# Designing a minibinder against a Methylotuvimicrobium DUF4258 protein

The surface this binder covers lies mostly near the start of the target chain: a helix bearing several arginines, the loops on either side of it, and another loop from further along the sequence. The target is a DUF4258 domain-containing protein from Methylotuvimicrobium, and the binder is an 84-residue minibinder.

Target sequence: MIEITANEARRLVRRGIVDSFRINNDSNRIRVFIVIGSEAGHVLNTSYPTIESAQRAIDELNWTGAVVID

Starting binder: SLEPIINDKLVRLLIILVMLIIYDYLEPGKTEDEREELIEDIKNLIKRIKKFIKENKLSKKQRKVAKKLVKILKILLKKVEAGQ

Predicted starting complex, target first:
Amino acid sequence: MIEITANEARRLVRRGIVDSFRINNDSNRIRVFIVIGSEAGHVLNTSYPTIESAQRAIDELNWTGAVVID
Amino acid sequence: SLEPIINDKLVRLLIILVMLIIYDYLEPGKTEDEREELIEDIKNLIKRIKKFIKENKLSKKQRKVAKKLVKILKILLKKVEAGQ
Repeated sequence: MIEITANEARRLVRRGIVDSFRINNDSNRIRVFIVIGSEAGHVLNTSYPTIESAQRAIDELNWTGAVVID
Repeated sequence: SLEPIINDKLVRLLIILVMLIIYDYLEPGKTEDEREELIEDIKNLIKRIKKFIKENKLSKKQRKVAKKLVKILKILLKKVEAGQ
């Protein structure tokens, strides 16, 4: 698993190669993953206090596509 | 085990990130702020690839590719810093 900076995530979004984002809540640790094909990375901040804060981080990347919450 | 499959996918992601840096470098008309941001992004990606190599049990092929990506980024960094 590789941590990705906000700028790297923005480049991935801008180039149109991101399929979806995933907000994962595993044992109350909320993390954001970037899905490209079947692969995932995540934003450098590995823990968000709420699903809403994770969604806001995705919105700041100008993402308007699918977000899967699991 | 799934570890070799996961590492292959992570190496592919690193290749993509390096390619996006190269595309960004090749774009004409960067401002000085954009150039400085690119320099910082390259430095950070070098650090992350080195960390990935250190923290994962990579095959010889995976390690060789990851080390080549670091070499590419170091060359690119020198070019961007020199204004080339």

At the outset, the binder's helix 1 runs from target Met1, Ile2 and Glu39 across to Arg11, Leu12 and Arg15, while helix 2 makes polar contacts with target Glu3, Asn7, Glu8 and Arg11. Every structure and outcome here is computed, not measured. Each mutant is made from the running best, and its mutations are carried forward only if it is predicted to improve on that design.

## 1. E37G

Binder Glu37, in helix 2, hydrogen-bonds to target Asn7. The E37G mutant's predicted binding parallels that of the running best. Glycine makes no lasting contact, while binder Arg12 gains a salt bridge to target Glu39. The bond to Asn7 seems dispensable, or else the new bridge offsets its loss.

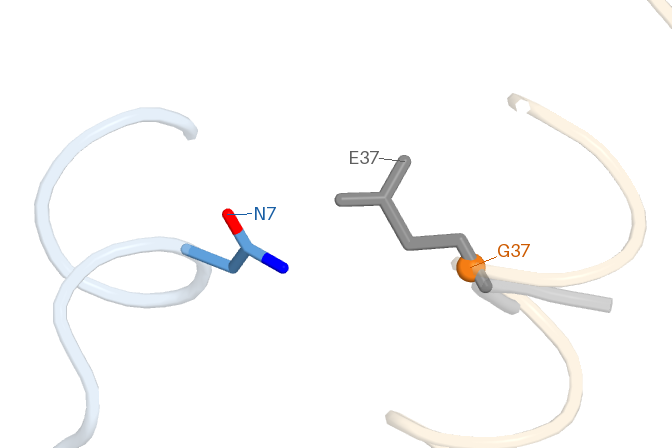
E37G beside target Asn7, with the old side chain in gray, the new one in orange and the target in blue. In every panel, a dashed line is a polar contact in that particular model; some don't hold up in repeat predictions, and the text doesn't count them.

## 2. K9Q/L17R

In helix 1, binder Lys9 forms a salt bridge with target Glu39, and Leu17 rests against target Glu8 and Leu12. The pair of mutations is predicted to reduce affinity. The binder can no longer be placed reliably. Putting a charged arginine where leucine covers a hydrophobic spot is a plausible cause, although the mutations are not tested separately.

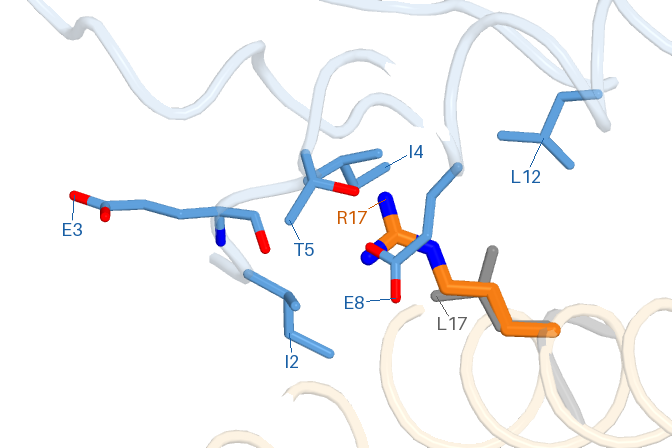
L17R laid onto the earlier design's pose, near target Ile2, Ile4, Glu8 and Leu12.

## 3. K9R/D41K/L45F

Binder Lys9 pairs with target Glu39; in helix 2, Asp41 pairs with target Arg11 and Leu45 grazes target Glu8. K9R/D41K/L45F versus the running best: predicted weaker. No dependable binding arrangement emerges. D41K is a natural suspect because it turns attraction to Arg11 into repulsion, but the bulkier phenylalanine could also contribute.

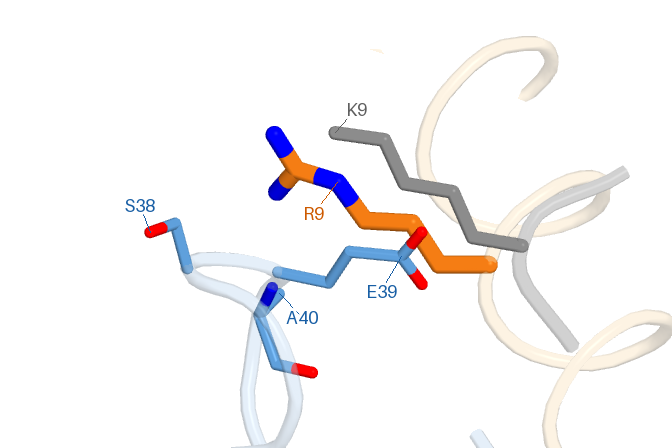
K9R with target Ser38, Glu39 and Ala40.

## 4. I21M/D24R/L45V

Binder Asp24, in helix 1, forms a salt bridge with target Arg11, while Ile21 and Leu45 only brush target Arg11 and Glu8, respectively. This mutant is predicted to underperform the running best. Its position on the target is uncertain. Again a positive charge replaces an acid facing Arg11, which may explain the loss, though the other mutations cannot be cleared.

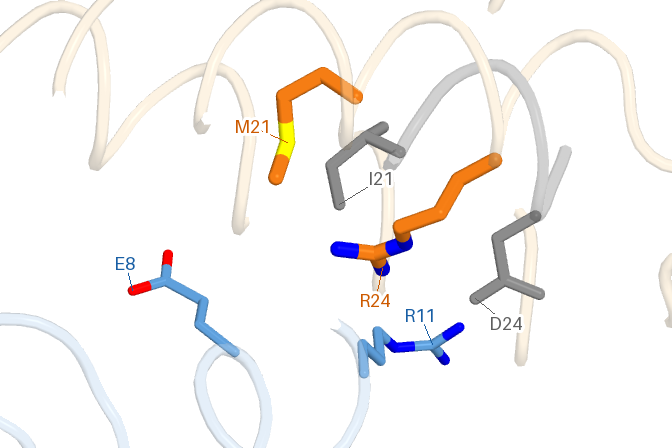
D24R and I21M with target Glu8 and Arg11.

## 5. I6E

Binder Ile6 sits early in helix 1 and has no consistent target partner. I6E is computed to be affinity-neutral. Glutamate finds no partner either. Elsewhere, binder Leu2 meets target Arg22 and Phe33, and binder Leu10 leaves target Met1. Position 6 probably lies too far out for its chemistry to matter much.

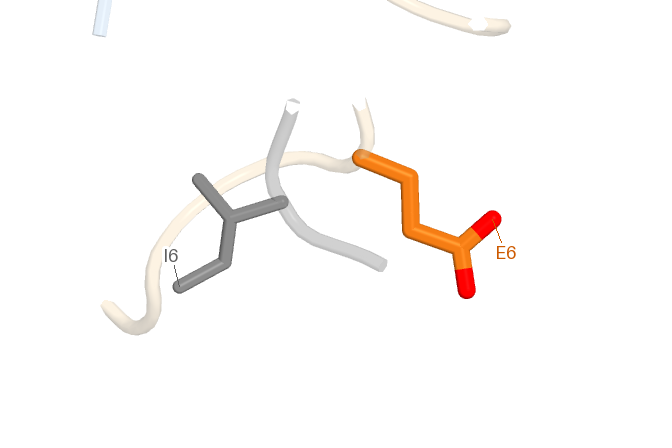
I6E, with no target residue near enough to be drawn.

## 6. L20D/I21F/E27K

Binder Leu20, in helix 1, lies against target Arg11, Leu12 and Arg15. Binder Ile21 skims Arg11, and loop residue Glu27 pairs with Arg15. Against the running best, the prediction is roughly equivalent binding.

Asp20 bridges both target arginines and Phe21 leans on Arg11, but Lys27 makes no lasting contact and binder Glu37 loses its bond to target Asn7. Gains and losses may be cancelling.

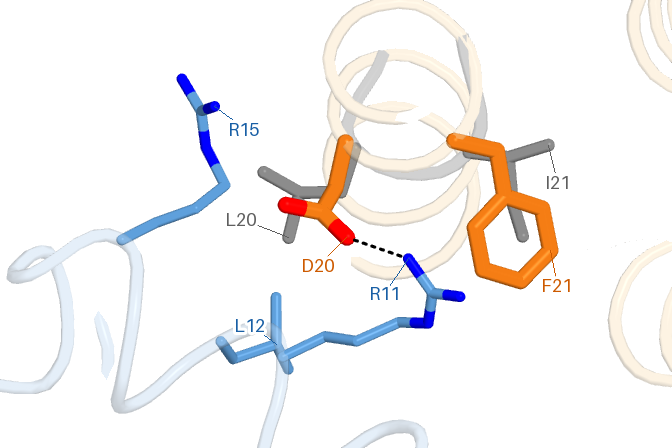
L20D and I21F with target Arg11, Leu12 and Arg15.

## 7. E27D/F52Y

Binder Glu27 forms a salt bridge with target Arg15, while Phe52, in helix 2, has no regular contact in this design. Modelled binding parallels the running best. Neither new residue engages the target, and binder Arg12 picks up target Glu39. The shorter aspartate apparently cannot hold Arg15, and the loop's salt bridge looks replaceable.

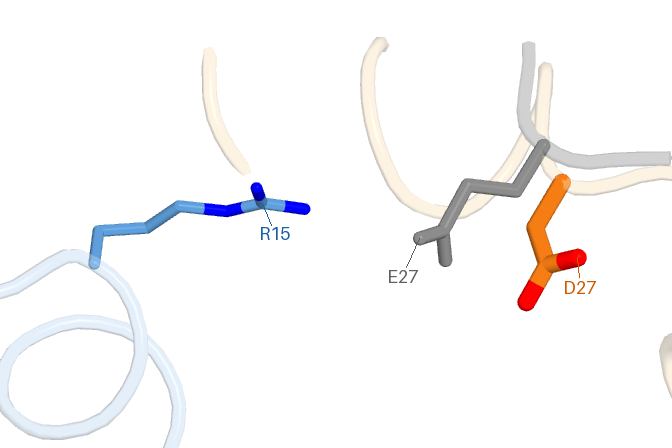
E27D with target Arg15.

## 8. L14H/D41N

Binder Leu14, in helix 1, covers target Ile2, and Asp41 pairs with target Arg11. L14H/D41N is predicted to be an affinity-reducing change. The model gives no trustworthy complex. Histidine makes a hydrophobic contact more polar, and asparagine removes the charge from a salt bridge, so either could be responsible.

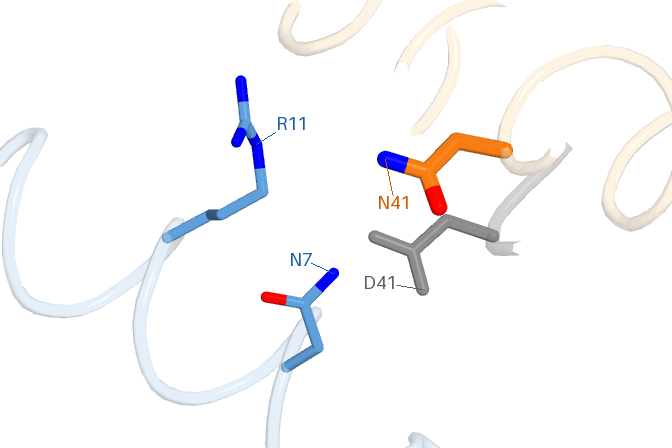
D41N with target Asn7 and Arg11.

## 9. R48Y

From helix 2, binder Arg48 hydrogen-bonds to the backbone of target Glu3 and forms a salt bridge with target Glu8. R48Y versus the running best: weaker in the prediction. This mutation alone leaves the binder without a convincing placement. The likely reason is that a rigid, neutral ring cannot replace a flexible cation serving both partners.

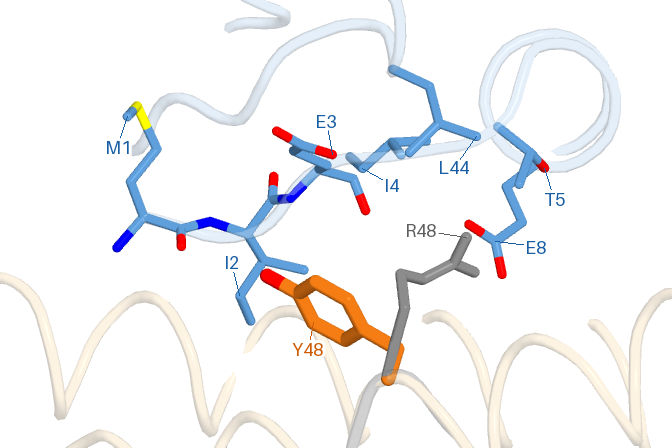
R48Y laid onto the earlier design's pose, near target Ile2, Glu3, Ile4, Thr5 and Glu8.

## 10. L10D

Binder Leu10, in helix 1, makes nonpolar contact with target Met1 and Ile2. The L10D mutant is predicted to outperform the starting design and replaces it as the running best.

Asp10 keeps both contacts and adds a hydrogen bond to the Met1 backbone. Salt bridges also appear from binder Arg12 to target Glu39 and from binder Asp24 to target Arg15. Exposed backbone at a chain end offers hydrogen-bond donors that leucine cannot use, which probably favors the carboxylate.

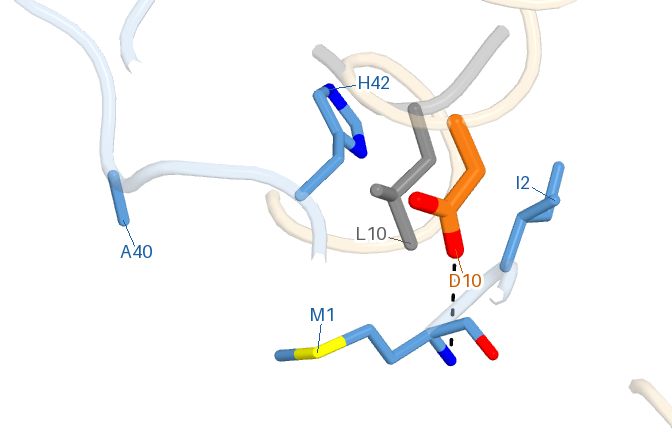
L10D with target Met1, Ile2, Ala40 and His42.

## 11. L45K

Binder Leu45 has only a glancing contact with target Glu8. L45K is predicted to lower affinity. Lysine near a glutamate looks attractive on paper, yet no reliable complex forms in the model, and the contacts do not explain why. Leucine may support the binder's own helix packing, which would fit the losses in the mutants containing L45F and L45V.

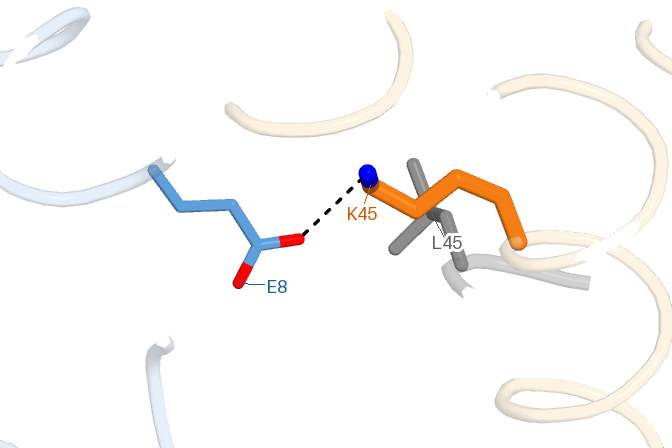
L45K with target Glu8.

## 12. L13V

Binder Leu13, in helix 1, sits against target His42. The L13V mutant's computed binding falls below that of the running best. Valine touches target Ile2 and Ile4 instead, while binder Leu17 loses its packing with target Leu12, and binder Asp41 its packing with target Arg11. A short, beta-branched side chain may seat the helix less well.

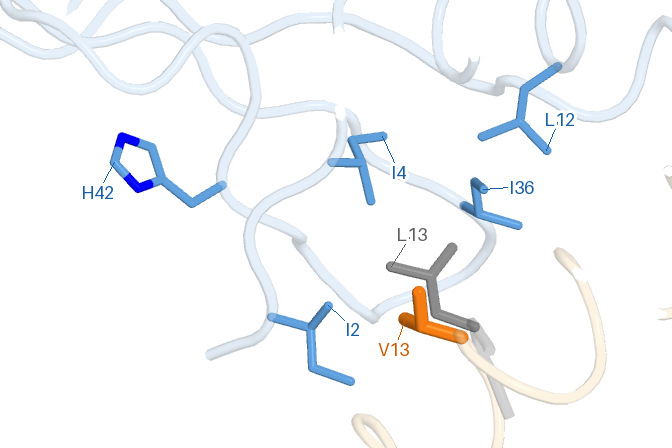
L13V with target Ile2, Ile4, Leu12, Ile36 and His42.

## 13. L20E

Binder Leu20 nestles among target Arg11, Leu12 and Arg15. L20E is predicted to enhance affinity and joins L10D in the running best.

Glu20 lies along Arg15 and forms a salt bridge with it, while binder Asp24 gives up its own bridge to that arginine. Glutamate plausibly suits this spot because its methylenes retain some packing while its tip complements the charge. Aspartate also formed bridges here in mutant 6, where the accompanying mutations may have masked a benefit.

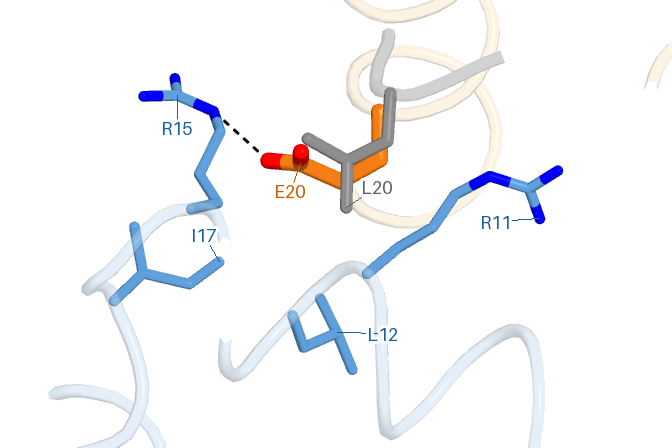
L20E with target Arg11, Leu12, Arg15 and Ile17.

## 14. L13N/I21L

Binder Leu13 now contacts target Ile2, Ile4 and His42, and Ile21 just reaches target Arg11. L13N/I21L versus the running best: predicted equivalent, so neither is kept.

Asn13 hydrogen-bonds with target Glu39, Gly41 and His42, and Leu21 meets Arg11. Binder Ile16 and Leu17 gain contact with His42, but Leu17 leaves target Glu8 and binder Tyr23 leaves target Arg15. The interface seems to trade one set of contacts for another.

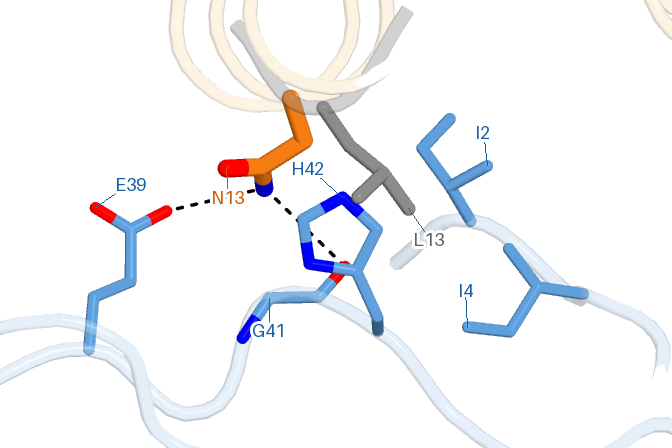
L13N with target Ile2, Ile4, Glu39, Gly41 and His42.

## 15. L13M/R48K

Binder Leu13 touches target Ile2, Ile4 and His42, while Arg48 holds target Glu8 and the Glu3 backbone. Predicted binding of L13M/R48K surpasses the running best, and both mutations are carried forward.

Lys48 preserves both of arginine's interactions. Met13 rests on Ile2 and Ile4, and binder Ile16 gains contact with target Ile36. Flexible, unbranched methionine may let the helix settle more comfortably, but the gain belongs to the pair.

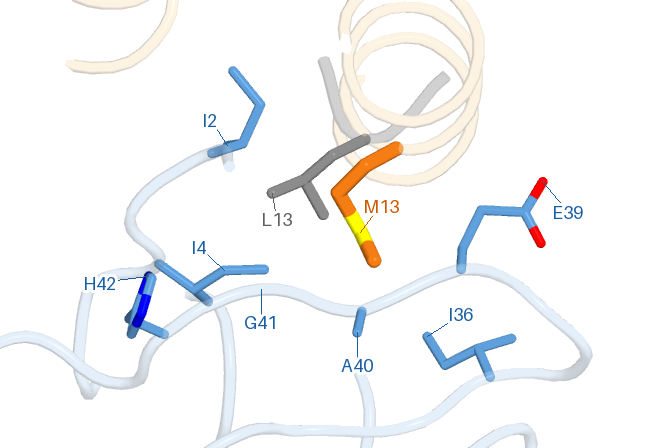
L13M with target Ile2, Ile4, Ile36 and Glu39 through His42.

## 16. E37G/K48S/F52Y

Along binder helix 2, Glu37 grazes target Asn7, Lys48 holds target Glu3 and Glu8, and Phe52 now touches target Ile2. The combination is predicted to reduce affinity sharply.

None of the new residues keeps a stable contact. Binder Asp10 also loses its bond to target Met1, and binder Ile16 leaves target Ile36. Since E37G and F52Y appeared in neutral mutants, short, uncharged Ser48 is the leading suspect, although Phe52 now has a contact to lose too.

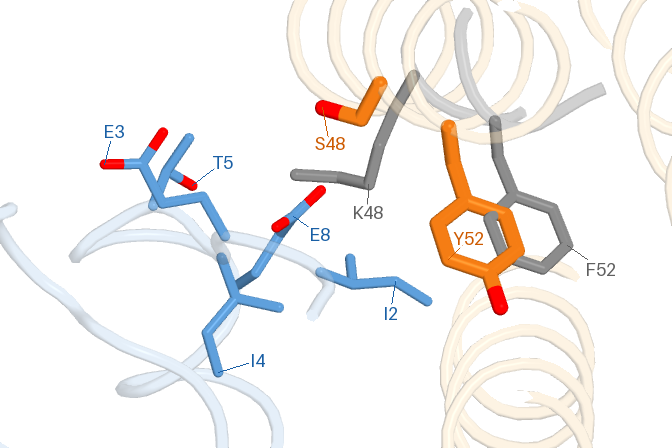
K48S and F52Y with target Ile2 through Thr5 and Glu8.

## 17. K9R/Y23P/P28E

Binder Lys9 now only brushes target Glu39, Tyr23 lies against target Arg15 late in helix 1, and loop residue Pro28 has no regular partner. Against the running best, this mutant is predicted stronger, and all three mutations are kept.

The new residues contact the target much as the old ones did. However, binder Glu20 gains a backbone hydrogen bond with Arg15, and binder Asp41 bonds to target Asn7. Relocating a proline may reshape the end of the helix, but the contacts do not single out a cause.

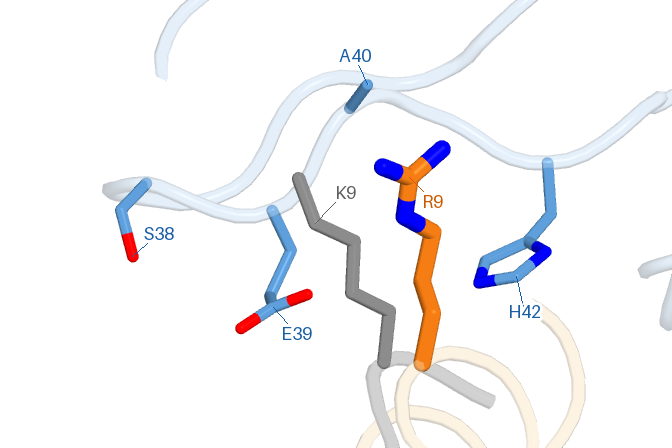
K9R with target Ser38, Glu39, Ala40 and His42.

## 18. I21E/E37M/D41E

Binder Ile21 and Glu37 lightly touch target Arg11 and Asn7, respectively, and Asp41 bonds to both. The mutant is expected to bind less well than the running best. Glu21 and Glu41 each form a salt bridge with Arg11, but neither Glu41 nor Met37 holds Asn7. Crowding more acid around one arginine may not repay the loss of aspartate's fit.

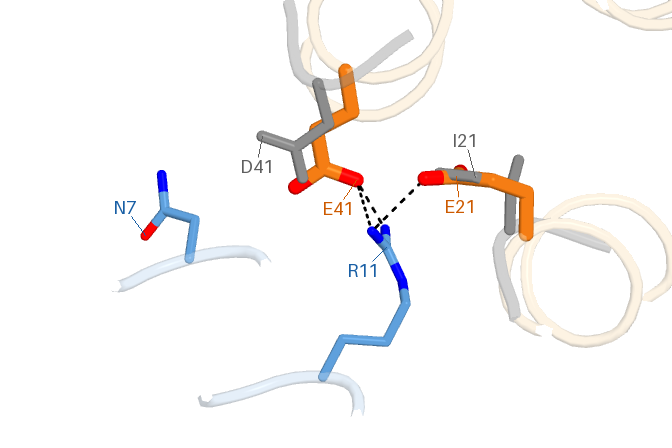
D41E and I21E with target Asn7 and Arg11.

## 19. D24G

Binder Asp24 now forms salt bridges with target Arg11, Arg14 and Arg15. D24G is modelled as an affinity-reducing change. Glycine makes no lasting contact, and binder Glu20 loses its Arg11 packing and its backbone bond with Arg15. Binder Glu27 and Glu28 pick up Arg15 and Arg14, but these loop acids apparently cannot replace one centrally placed aspartate. Glycine may also loosen the helix.

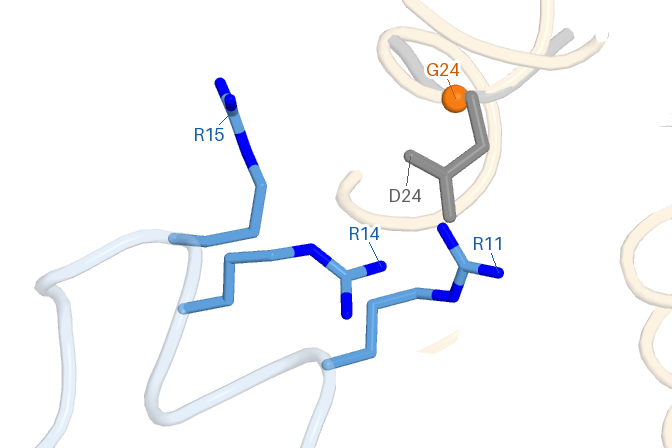
D24G with target Arg11, Arg14 and Arg15.

## What this target wants from a binder

The overall best is mutant 17, which carries K9R/L10D/L13M/L20E/Y23P/P28E/R48K. It is predicted to bind far better than the starting design, and its interface is modelled with confidence.

Final binder: SLEPIINDRDVRMLIILVMEIIPDYLEEGKTEDEREELIEDIKNLIKKIKKFIKENKLSKKQRKVAKKLVKILKILLKKVEAGQ

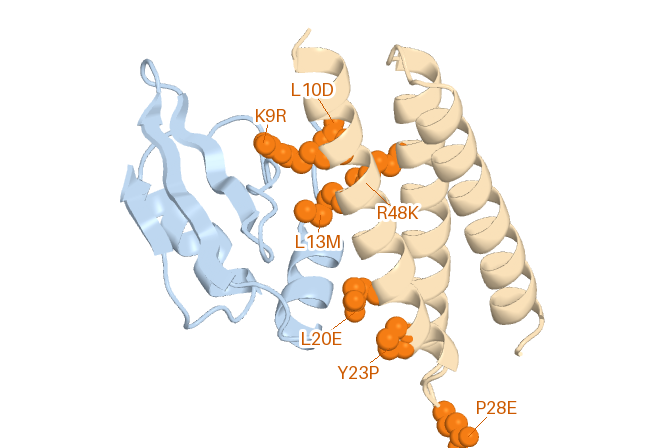
The final complex, with the target in pale blue, the binder in pale orange and side chains that differ from the start as orange spheres.

The predictions favor well-placed acids facing the target's arginines. Binder Glu20 pairs with target Arg15, Asp24 with target Arg11, Arg14 and Arg15, and Asp41 with target Arg11 while also bonding to Asn7. At the start of the target chain, they favor binder Asp10, which in the final model bonds to the backbone of target Ile2. They also favor a long cation, lysine or arginine, at binder position 48 to reach target Glu8 and the Glu3 backbone.

Between these polar anchors, the favored surface is mostly hydrophobic. Binder Met13 covers target Ile4, Leu14 and Phe52 cover target Ile2, Ile16 meets target Ile36, and Leu17 rests on target Glu8 and Leu12. At the edges, binder Arg12 pairs with target Glu39 and Pro23 touches target Arg15. Binder positions 6, 27 and 37 look tolerant, at least in the starting design.

Single mutations argue against valine at binder position 13, glycine at 24, lysine at 45 and tyrosine at 48. With less certainty, because the evidence comes from combinations, the predictions also disfavor positive charges at 24 and 41, polar replacements for Leu14 and Leu17, serine at 48, and further crowding of acids around target Arg11.